# Shaping a nanobody against Spy1535

The starting design is a 122-residue nanobody that sits across a helical face of Spy1535, an uncharacterized protein from Streptococcus pyogenes serotype M6.

Target: MTTEYIGEIVISPRVLEVITGIATTQVEGVHSLHNKKMADSFNKASLGKGVYLQTEEDGSVTADIYVYLQYGVKVPTVSMNIQKTVKSAVYDMAEVPISAVNIHVEGIVAEKTPKPDLKSLFDEDFLDD

Starting nanobody: QVQLVESGGGLVQAGGSLRLSCAASGFTSSDIVFAWFRRAPGKEREFVAAIVWSKSGAFYTDSVKGRFTISRDHAKNTVSLQMNSLRPEDTAVYYCAAIAAYPDSSSFETYWGQGTRVTVSA

Here is the predicted structure of the unmutated complex.
Amino acid sequence: MTTEYIGEIVISPRVLEVITGIATTQVEGVHSLHNKKMADSFNKASLGKGVYLQTEEDGSVTADIYVYLQYGVKVPTVSMNIQKTVKSAVYDMAEVPISAVNIHVEGIVAEKTPKPDLKSLFDEDFLDD
Amino acid sequence: QVQLVESGGGLVQAGGSLRLSCAASGFTSSDIVFAWFRRAPGKEREFVAAIVWSKSGAFYTDSVKGRFTISRDHAKNTVSLQMNSLRPEDTAVYYCAAIAAYPDSSSFETYWGQGTRVTVSA
Repeated sequence: MTTEYIGEIVISPRVLEVITGIATTQVEGVHSLHNKKMADSFNKASLGKGVYLQTEEDGSVTADIYVYLQYGVKVPTVSMNIQKTVKSAVYDMAEVPISAVNIHVEGIVAEKTPKPDLKSLFDEDFLDD
Repeated sequence: QVQLVESGGGLVQAGGSLRLSCAASGFTSSDIVFAWFRRAPGKEREFVAAIVWSKSGAFYTDSVKGRFTISRDHAKNTVSLQMNSLRPEDTAVYYCAAIAAYPDSSSFETYWGQGTRVTVSA
């Protein structure tokens, strides 16, 4: 009787990281993702683009997001907005629930620092900026 | 060979509508994010909308929410951007982009279209 609807296609962690990165950068008060080159030096599997997803043994997904924020924002407010937006975007786009979103504020930038070109979220390296 | 080909750009008066299309061919994976980005003269490329190929949910930048709709058509292998209530500030070159992940899990590939120009006159 019950037809379990077709199981969803497995979405790779790299696709989820792109979704997460896009959602984070769209939150008001976020300047940019922190490109953590040290992680790339130690672990080729890491994107080093400021978004790190882990799938736990129970299948749950957690995210660690490293950001620079704009001058003058309320850090706790922006951080909570990132958490809400990321959980919502990833679930709405990929049907993947994220159990925890940890925000790491790496710095505050000057008032008129230009935002970077988002093309880099789609590239494996940052040479094409 | 993978290709993304945009079409549907043009000149339109403010308040009007355009439908952009991105024809996708050559993909061997269904684990793909499609997105539209745009670049206005003198500005950096900014995100507009995104959709996962195998799903129906979408994500939009705030300035287009409620006016633009991203969709995909599996039968035609296309991703579209319906743009309604256009404003002069929507003037830009619009790019289709894709990130495709493959079953061997250690790699993904990124692709960009050539762009299609949208001009919204006052």

Every structure and binding outcome here is computed, and none is measured. Numbering runs sequentially along each chain, and residues belong to the nanobody unless labelled as the target's.

In CDR2, F59 lies against target I22, A23, Q26, T85, A89 and M93, a mostly nonpolar patch, while K55 forms a salt bridge with target E95. D31 in CDR1 hydrogen-bonds to target S12, and CDR3 meets target R14 and V18. Framework and CDR3 residues also gather around F122 in the target's tail. This is the first working design, and each variant is built on and compared with the working design of the moment.

## K55G

Problem: What happens when K55G removes a charged side chain from CDR2?

Solution: Predicted binding is about the same, so the starting design stays. Glycine gives up the salt bridge to target E95 and contact with target M93 and A94. The nanobody repositions, and new contacts elsewhere may compensate.

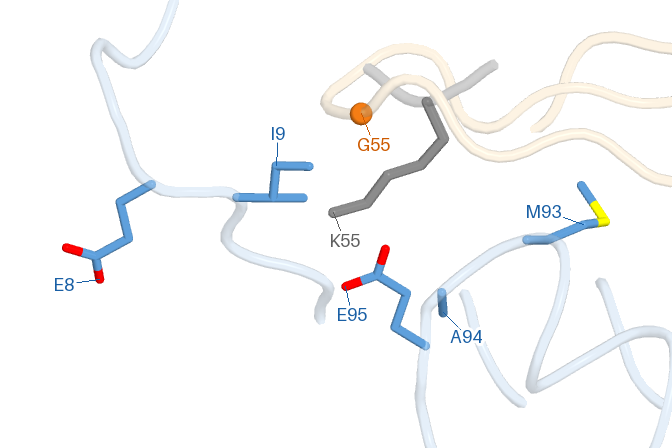
K55G near target I9, M93 and E95, with the old side chain gray, the new residue orange and target residues blue. Here and below, any dashes link polar atoms that lie close in one sampled model; the text counts only contacts that most of the models share.

## V52L + P103E

Problem: How does V52L in CDR2 fare alongside P103E in CDR3?

Solution: Predicted affinity holds level, and the pair is set aside. Valine meets only target M93, whereas the longer leucine adds target I19 and A94. E103 merely grazes target R14. The nanobody moves and D31 loses its hydrogen bonds to target S12, perhaps cancelling any gain.

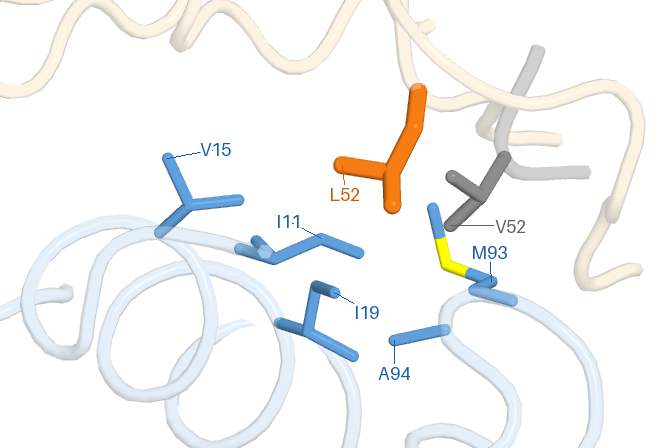
V52L beside target I19, M93 and A94.

## A101T + T110H

Problem: Do the more polar side chains of A101T + T110H suit CDR3?

Solution: Predicted binding is weaker, so neither is kept. T101 sits closer to target R14 and V15 than alanine does, and H110 adds hydrogen bonds to the backbone of target L121 and F122. D31, however, loses target I11 and S12. New hydrogen bonds may not repay the cost of taking polar groups out of water.

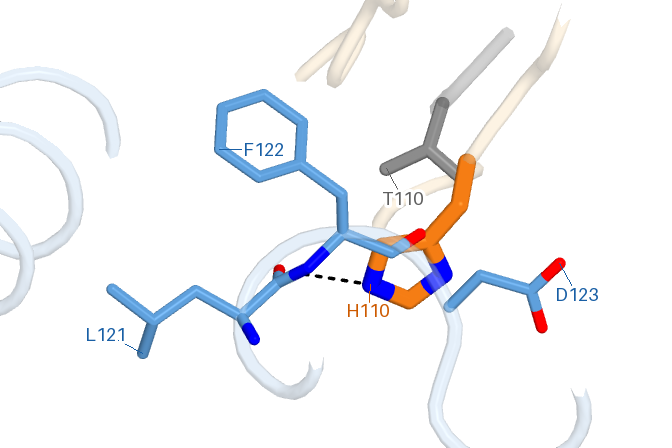
T110H beside target L121, F122 and D123.

## V52L + S54I + A101V + P103E

Problem: What if V52L + P103E return with S54I in CDR2 and A101V in CDR3?

Solution: Predicted affinity rises, and all four enter the working design. L52 again reaches target I19, M93 and A94. Where serine and alanine make only glancing contact, I54 rests on target I9 and V101 on target R14 and V15. E103 has no steady partner.

Since V52L + P103E alone are neutral, the gain appears to need one or both additions, plausibly because they bury more nonpolar surface. It comes despite the loss of D31's hydrogen bonds to target S12.

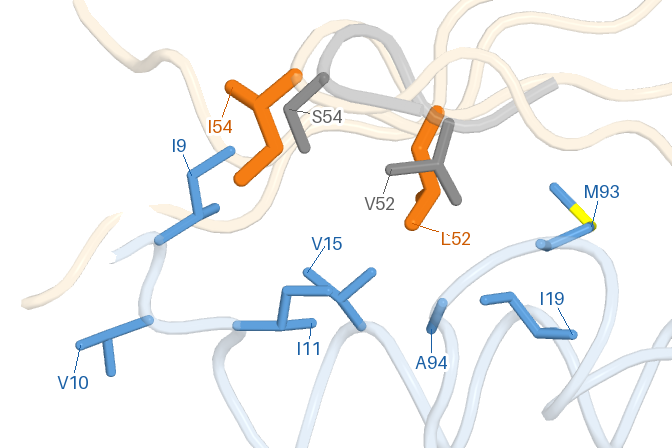
V52L and S54I among target I9, I11, I19, M93 and A94.

## I54V + F59I

Problem: What follows when I54V + F59I shrink two nonpolar CDR2 side chains?

Solution: Predicted binding hardly changes, and the working design stands. V54 lets go of target I9, and I59 retains only target A89 and M93 from phenylalanine's broad patch. In the altered pose, a salt bridge from K55 to target E8 may offset these losses.

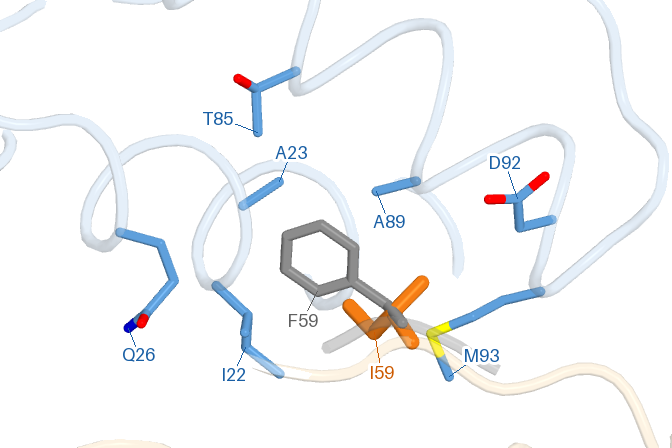
F59I facing target I22, Q26, A89 and M93.

## A50Y + A58W

Problem: How does CDR2 respond when A50Y + A58W replace two alanines with aromatics?

Solution: Predicted affinity falls sharply, and the variant is dropped. A50 lies against target M93, and A58 skims target D92 and M93. With both rings present, the nanobody cannot be placed reliably. Crowding is a reasonable guess, but neither mutation can be singled out.

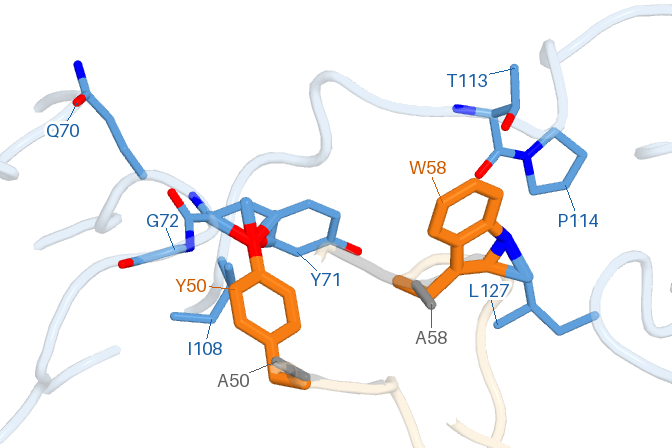
A50Y + A58W near target Q70, Y71 and P114, with the old nanobody laid onto the new pose.

## A58R + S106Y

Problem: What do the larger side chains of A58R in CDR2 and S106Y in CDR3 bring?

Solution: Predicted affinity is much the same, and neither is adopted. R58, like alanine, only brushes target D92 and M93, forming no salt bridge. Y106 gains contact with target A45, while L52 loses target I19 and A94, possibly an even trade.

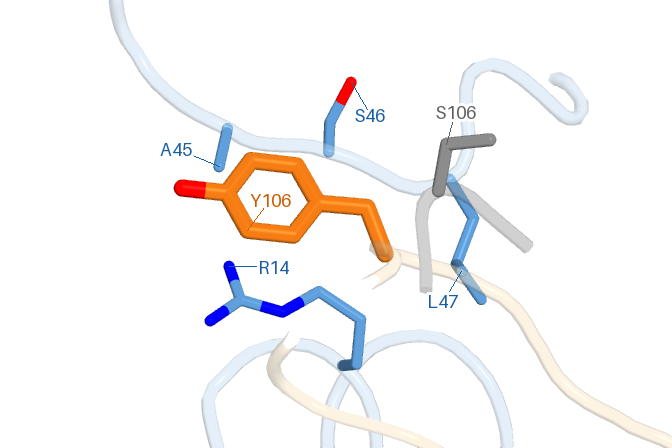
S106Y near target R14, A45 and L47.

## S105E

Problem: Does an added negative charge in CDR3, through S105E, matter?

Solution: Predicted binding stays level, so serine remains. S105 hydrogen-bonds to target R14 through its backbone. Glutamate instead leans on that arginine and hydrogen-bonds to target S12, apparently exchanging one polar contact for another.

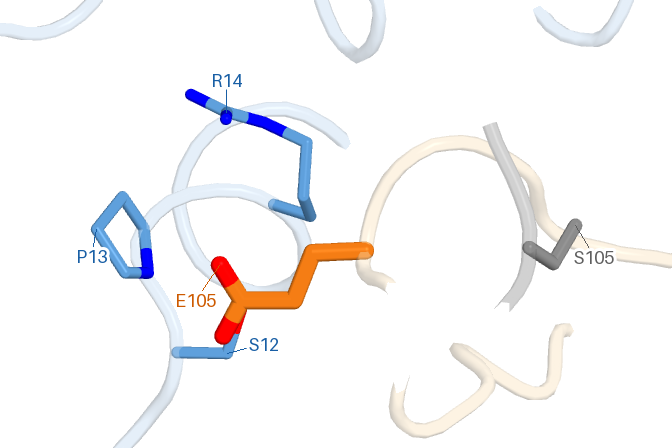
S105E beside target S12 and R14, with the old nanobody laid onto the new pose.

## S105Q

Problem: And what of S105Q, an uncharged amide at the same position?

Solution: Again predicted affinity is essentially unchanged, and the working design stands. Glutamine finds no lasting partner, while E103 picks up a hydrogen bond to target S12. Position 105 seems tolerant of different polar side chains.

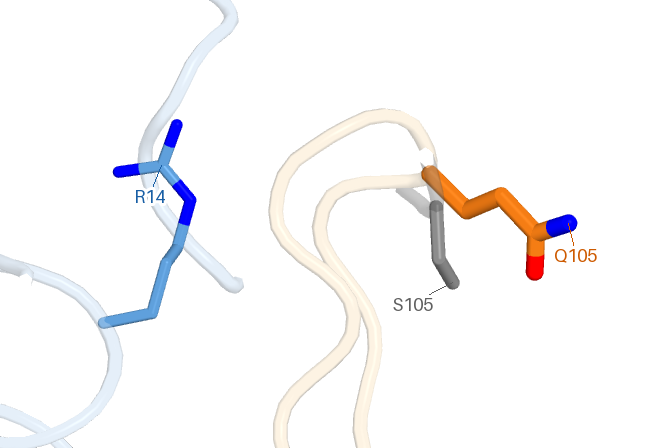
S105Q near target R14.

## K55S + G57Y + F59H + F108W

Problem: How do K55S + G57Y + F59H in CDR2 combine with F108W in CDR3?

Solution: Together they are predicted to diminish binding, and none is kept. In a changed pose, Y57 reaches target M93 and E95, and W108 adds target E17, K49 and L121. But S55 loses the salt bridge, and H59 covers less of the nonpolar patch while hydrogen-bonding to target D92. Similar losses are tolerated in earlier variants, so the cause is unclear.

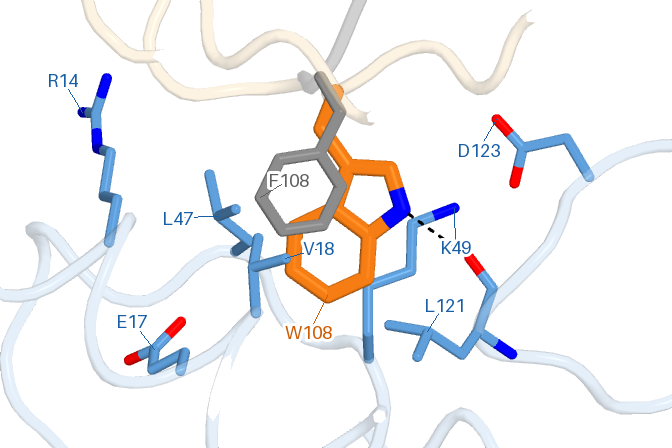
F108W among target E17, V18, L47, K49 and L121.

## A58G

Problem: What does A58G, removing a single CDR2 methyl group, do?

Solution: Predicted binding is slightly stronger, and A58G joins the working design. Both residues only skim target D92 and M93. Elsewhere, L52 gains target V15 and F108 loses target F122. Glycine's backbone freedom may let the loop settle a little better.

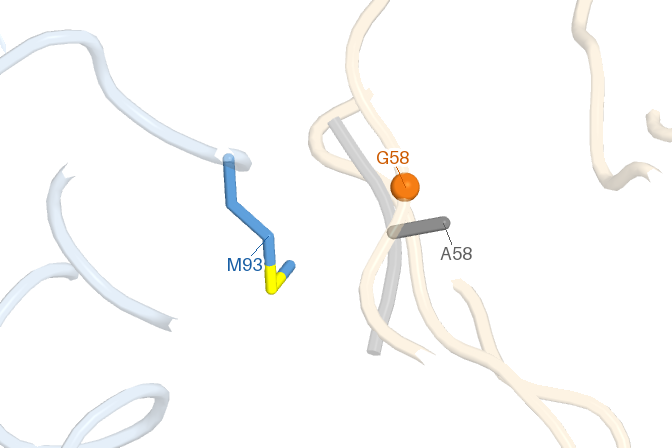
A58G next to target M93.

## K55I + S105E

Problem: What results from K55I in CDR2 together with S105E in CDR3?

Solution: Predicted affinity is lower, so both are left behind. I55 stays against target I11 and A94 but cannot form a salt bridge with target E95, and position 105 loses its hydrogen bond to target R14. K55G and S105E are each neutral on earlier designs, so those losses alone seem insufficient. A nonpolar group pressed against the target's glutamate may add a cost.

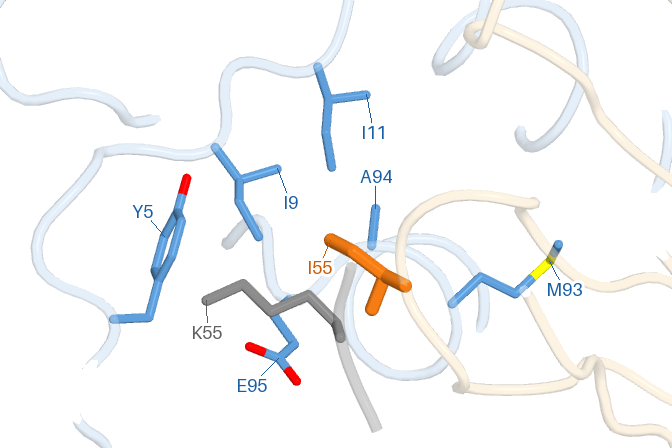
K55I beside target I11, A94 and E95.

## A100V + F108S

Problem: A100V + F108S enlarge one CDR3 side chain and shrink another. Which way does the balance go?

Solution: The pair is predicted to boost binding and is carried forward. Position 100 has no steady target contact before or after. F108 lies on target R14 and V18, whereas S108 meets target L47 and hydrogen-bonds to target K49.

As the nanobody resettles, E103 gains a salt bridge to target R14 and a hydrogen bond to target S12. Removing the ring may make room for this arrangement, though V100 could also shape the loop.

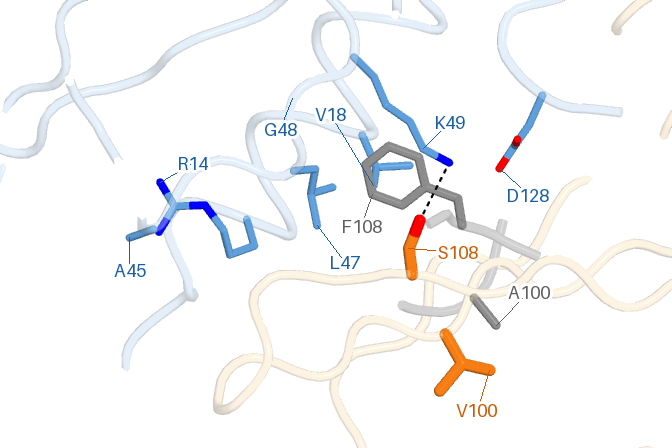
A100V + F108S near target R14, V18, L47 and K49.

## G57S + S108F

Problem: What if S108F restores the CDR3 ring while G57S adds a side chain in CDR2?

Solution: Predicted affinity falls, and the working design is retained. F108 regains target V18 but forfeits the hydrogen bond to target K49, and F59 loses target I22 and Q26. S57, like glycine, scarcely reaches the target. This fits a preference for serine over phenylalanine at 108, although losing glycine at 57 could also be responsible.

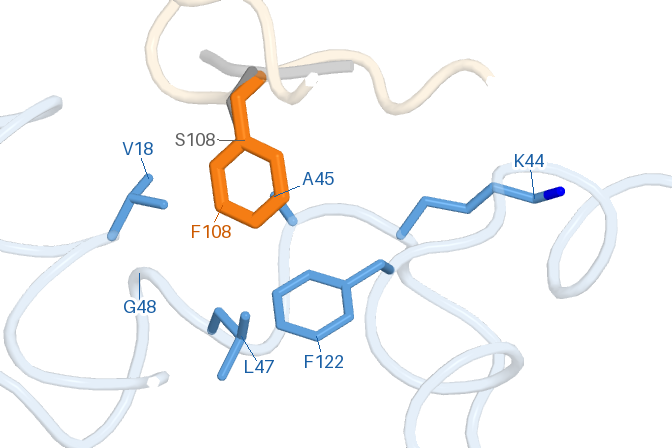
S108F near target V18, A45 and L47, with the old nanobody laid onto the new pose.

## L52V + G58A

Problem: How does the design respond when L52V + G58A restore two original CDR2 residues?

Solution: Predicted binding is weaker, so L52 and G58 stay. Valine keeps target V15, I19 and M93 but loses target A94, while position 58 remains peripheral. The salt bridge from E103 to target R14 also disappears. Given the slight benefit of A58G, both reversals may contribute.

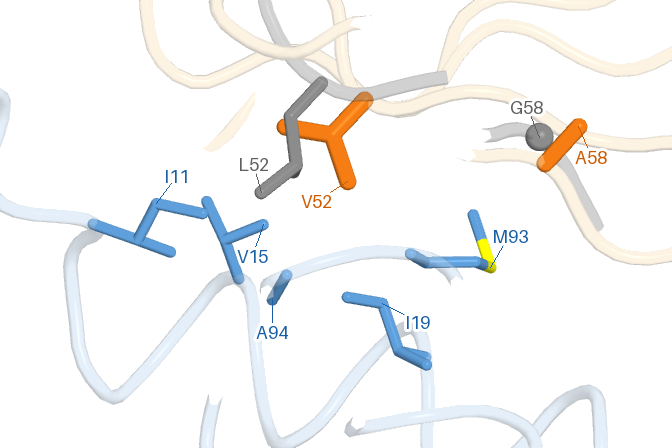
L52V + G58A beside target V15, I19, M93 and A94.

## E103P

Problem: What happens when E103P returns proline to CDR3?

Solution: Predicted affinity barely moves, and glutamate stays. Proline loses both the hydrogen bond to target S12 and the salt bridge to target R14. These bonds may be worth little in water, or new contacts with the target's tail may compensate.

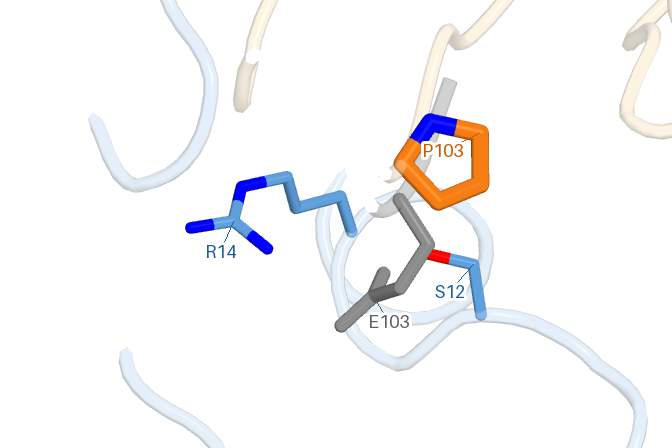
E103P near target S12 and R14.

## V33M + K55Q + I99M + V101I

Problem: V33M + K55Q + I99M + V101I alter all three CDRs. What is their joint effect?

Solution: Predicted binding is far weaker, and the variant is discarded. Both methionines keep target V18 and add target F42, while I101 retains valine's partners. The nanobody moves, and the salt bridges to target E95 and R14 both vanish. Extra bulk around target V18 may displace the loops, but no mutation is isolated.

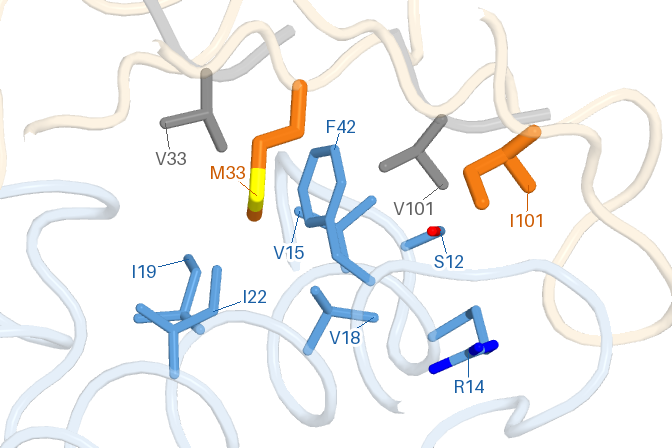
V33M and V101I among target R14, V15, V18, I19 and F42.

## A50M + I54F

Problem: Does more nonpolar bulk in CDR2, from A50M + I54F, change anything?

Solution: Predicted affinity is comparable, so neither is taken up. M50 extends beyond target M93 to target I19 and I22, but F54 loses isoleucine's contact with target I11. With the nanobody repositioned, F59 gives up target I22, suggesting that contact is mostly redistributed.

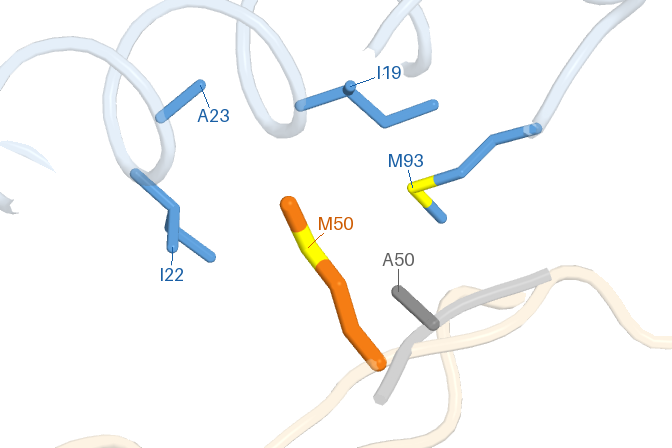
A50M facing target I19, I22 and M93.

## F59T + S108I

Problem: What comes of F59T in CDR2 paired with S108I in CDR3?

Solution: Predicted binding is roughly unchanged, and the working design stands. T59 keeps only target A89 and M93, while I108 trades target L47 and K49 for target V18. The pose changes, and new contacts from framework R39 to the target's tail may make up the difference.

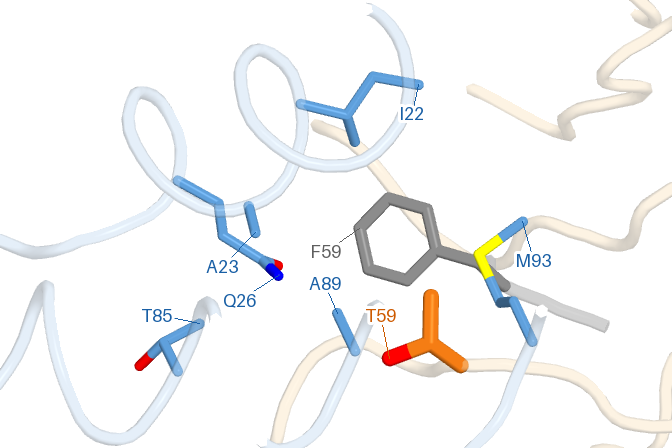
F59T facing target I22, Q26, A89 and M93.

## The final design and what the target favors

The best design overall carries V52L + S54I + A58G + A100V + V101 in place of alanine, together with P103E + F108S. Its predicted affinity is far higher than the starting design's, and its interface is modelled with confidence.

Final nanobody: QVQLVESGGGLVQAGGSLRLSCAASGFTSSDIVFAWFRRAPGKEREFVAAILWIKSGGFYTDSVKGRFTISRDHAKNTVSLQMNSLRPEDTAVYYCAAIVVYEDSSSSETYWGQGTRVTVSA

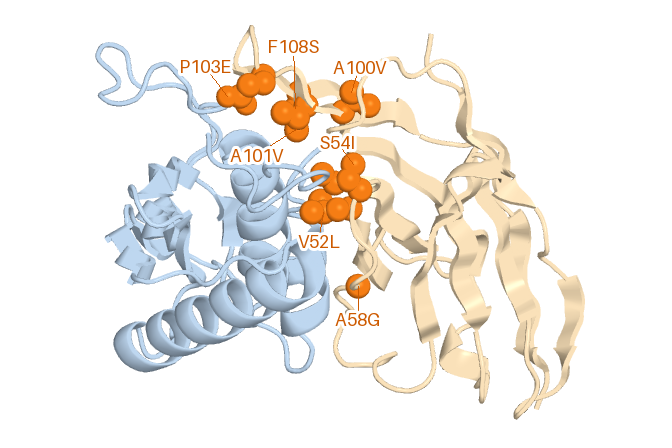
The final complex, with the target pale blue, the nanobody pale orange and side chains that differ from the start as orange spheres.

The predictions favor moderately sized nonpolar side chains across the target's helical face. L52 covers target V15, I19, M93 and A94, while I54 meets target I11 and V101 meets target R14 and V15. V33 and I99 rest on target V18. F59 spans a broad patch, though smaller residues that retain target A89 and M93 can be tolerated. Framework F47 and T61 engage target Q26.

Around this core, the predictions favor glycine at 58 and, alongside V100, serine over phenylalanine at 108. K55 and E103 offer complementary charges to target E95 and R14, although neither salt bridge appears essential alone.

The changes to avoid, each seen only in combination, are paired aromatics at 50 and 58, longer side chains at 33, 99 and 101 together, and replacements for glycine at 57. A101T + T110H and K55I + S105E also lower predicted affinity. In these models, the target favors a close nonpolar fit with small residues beside it.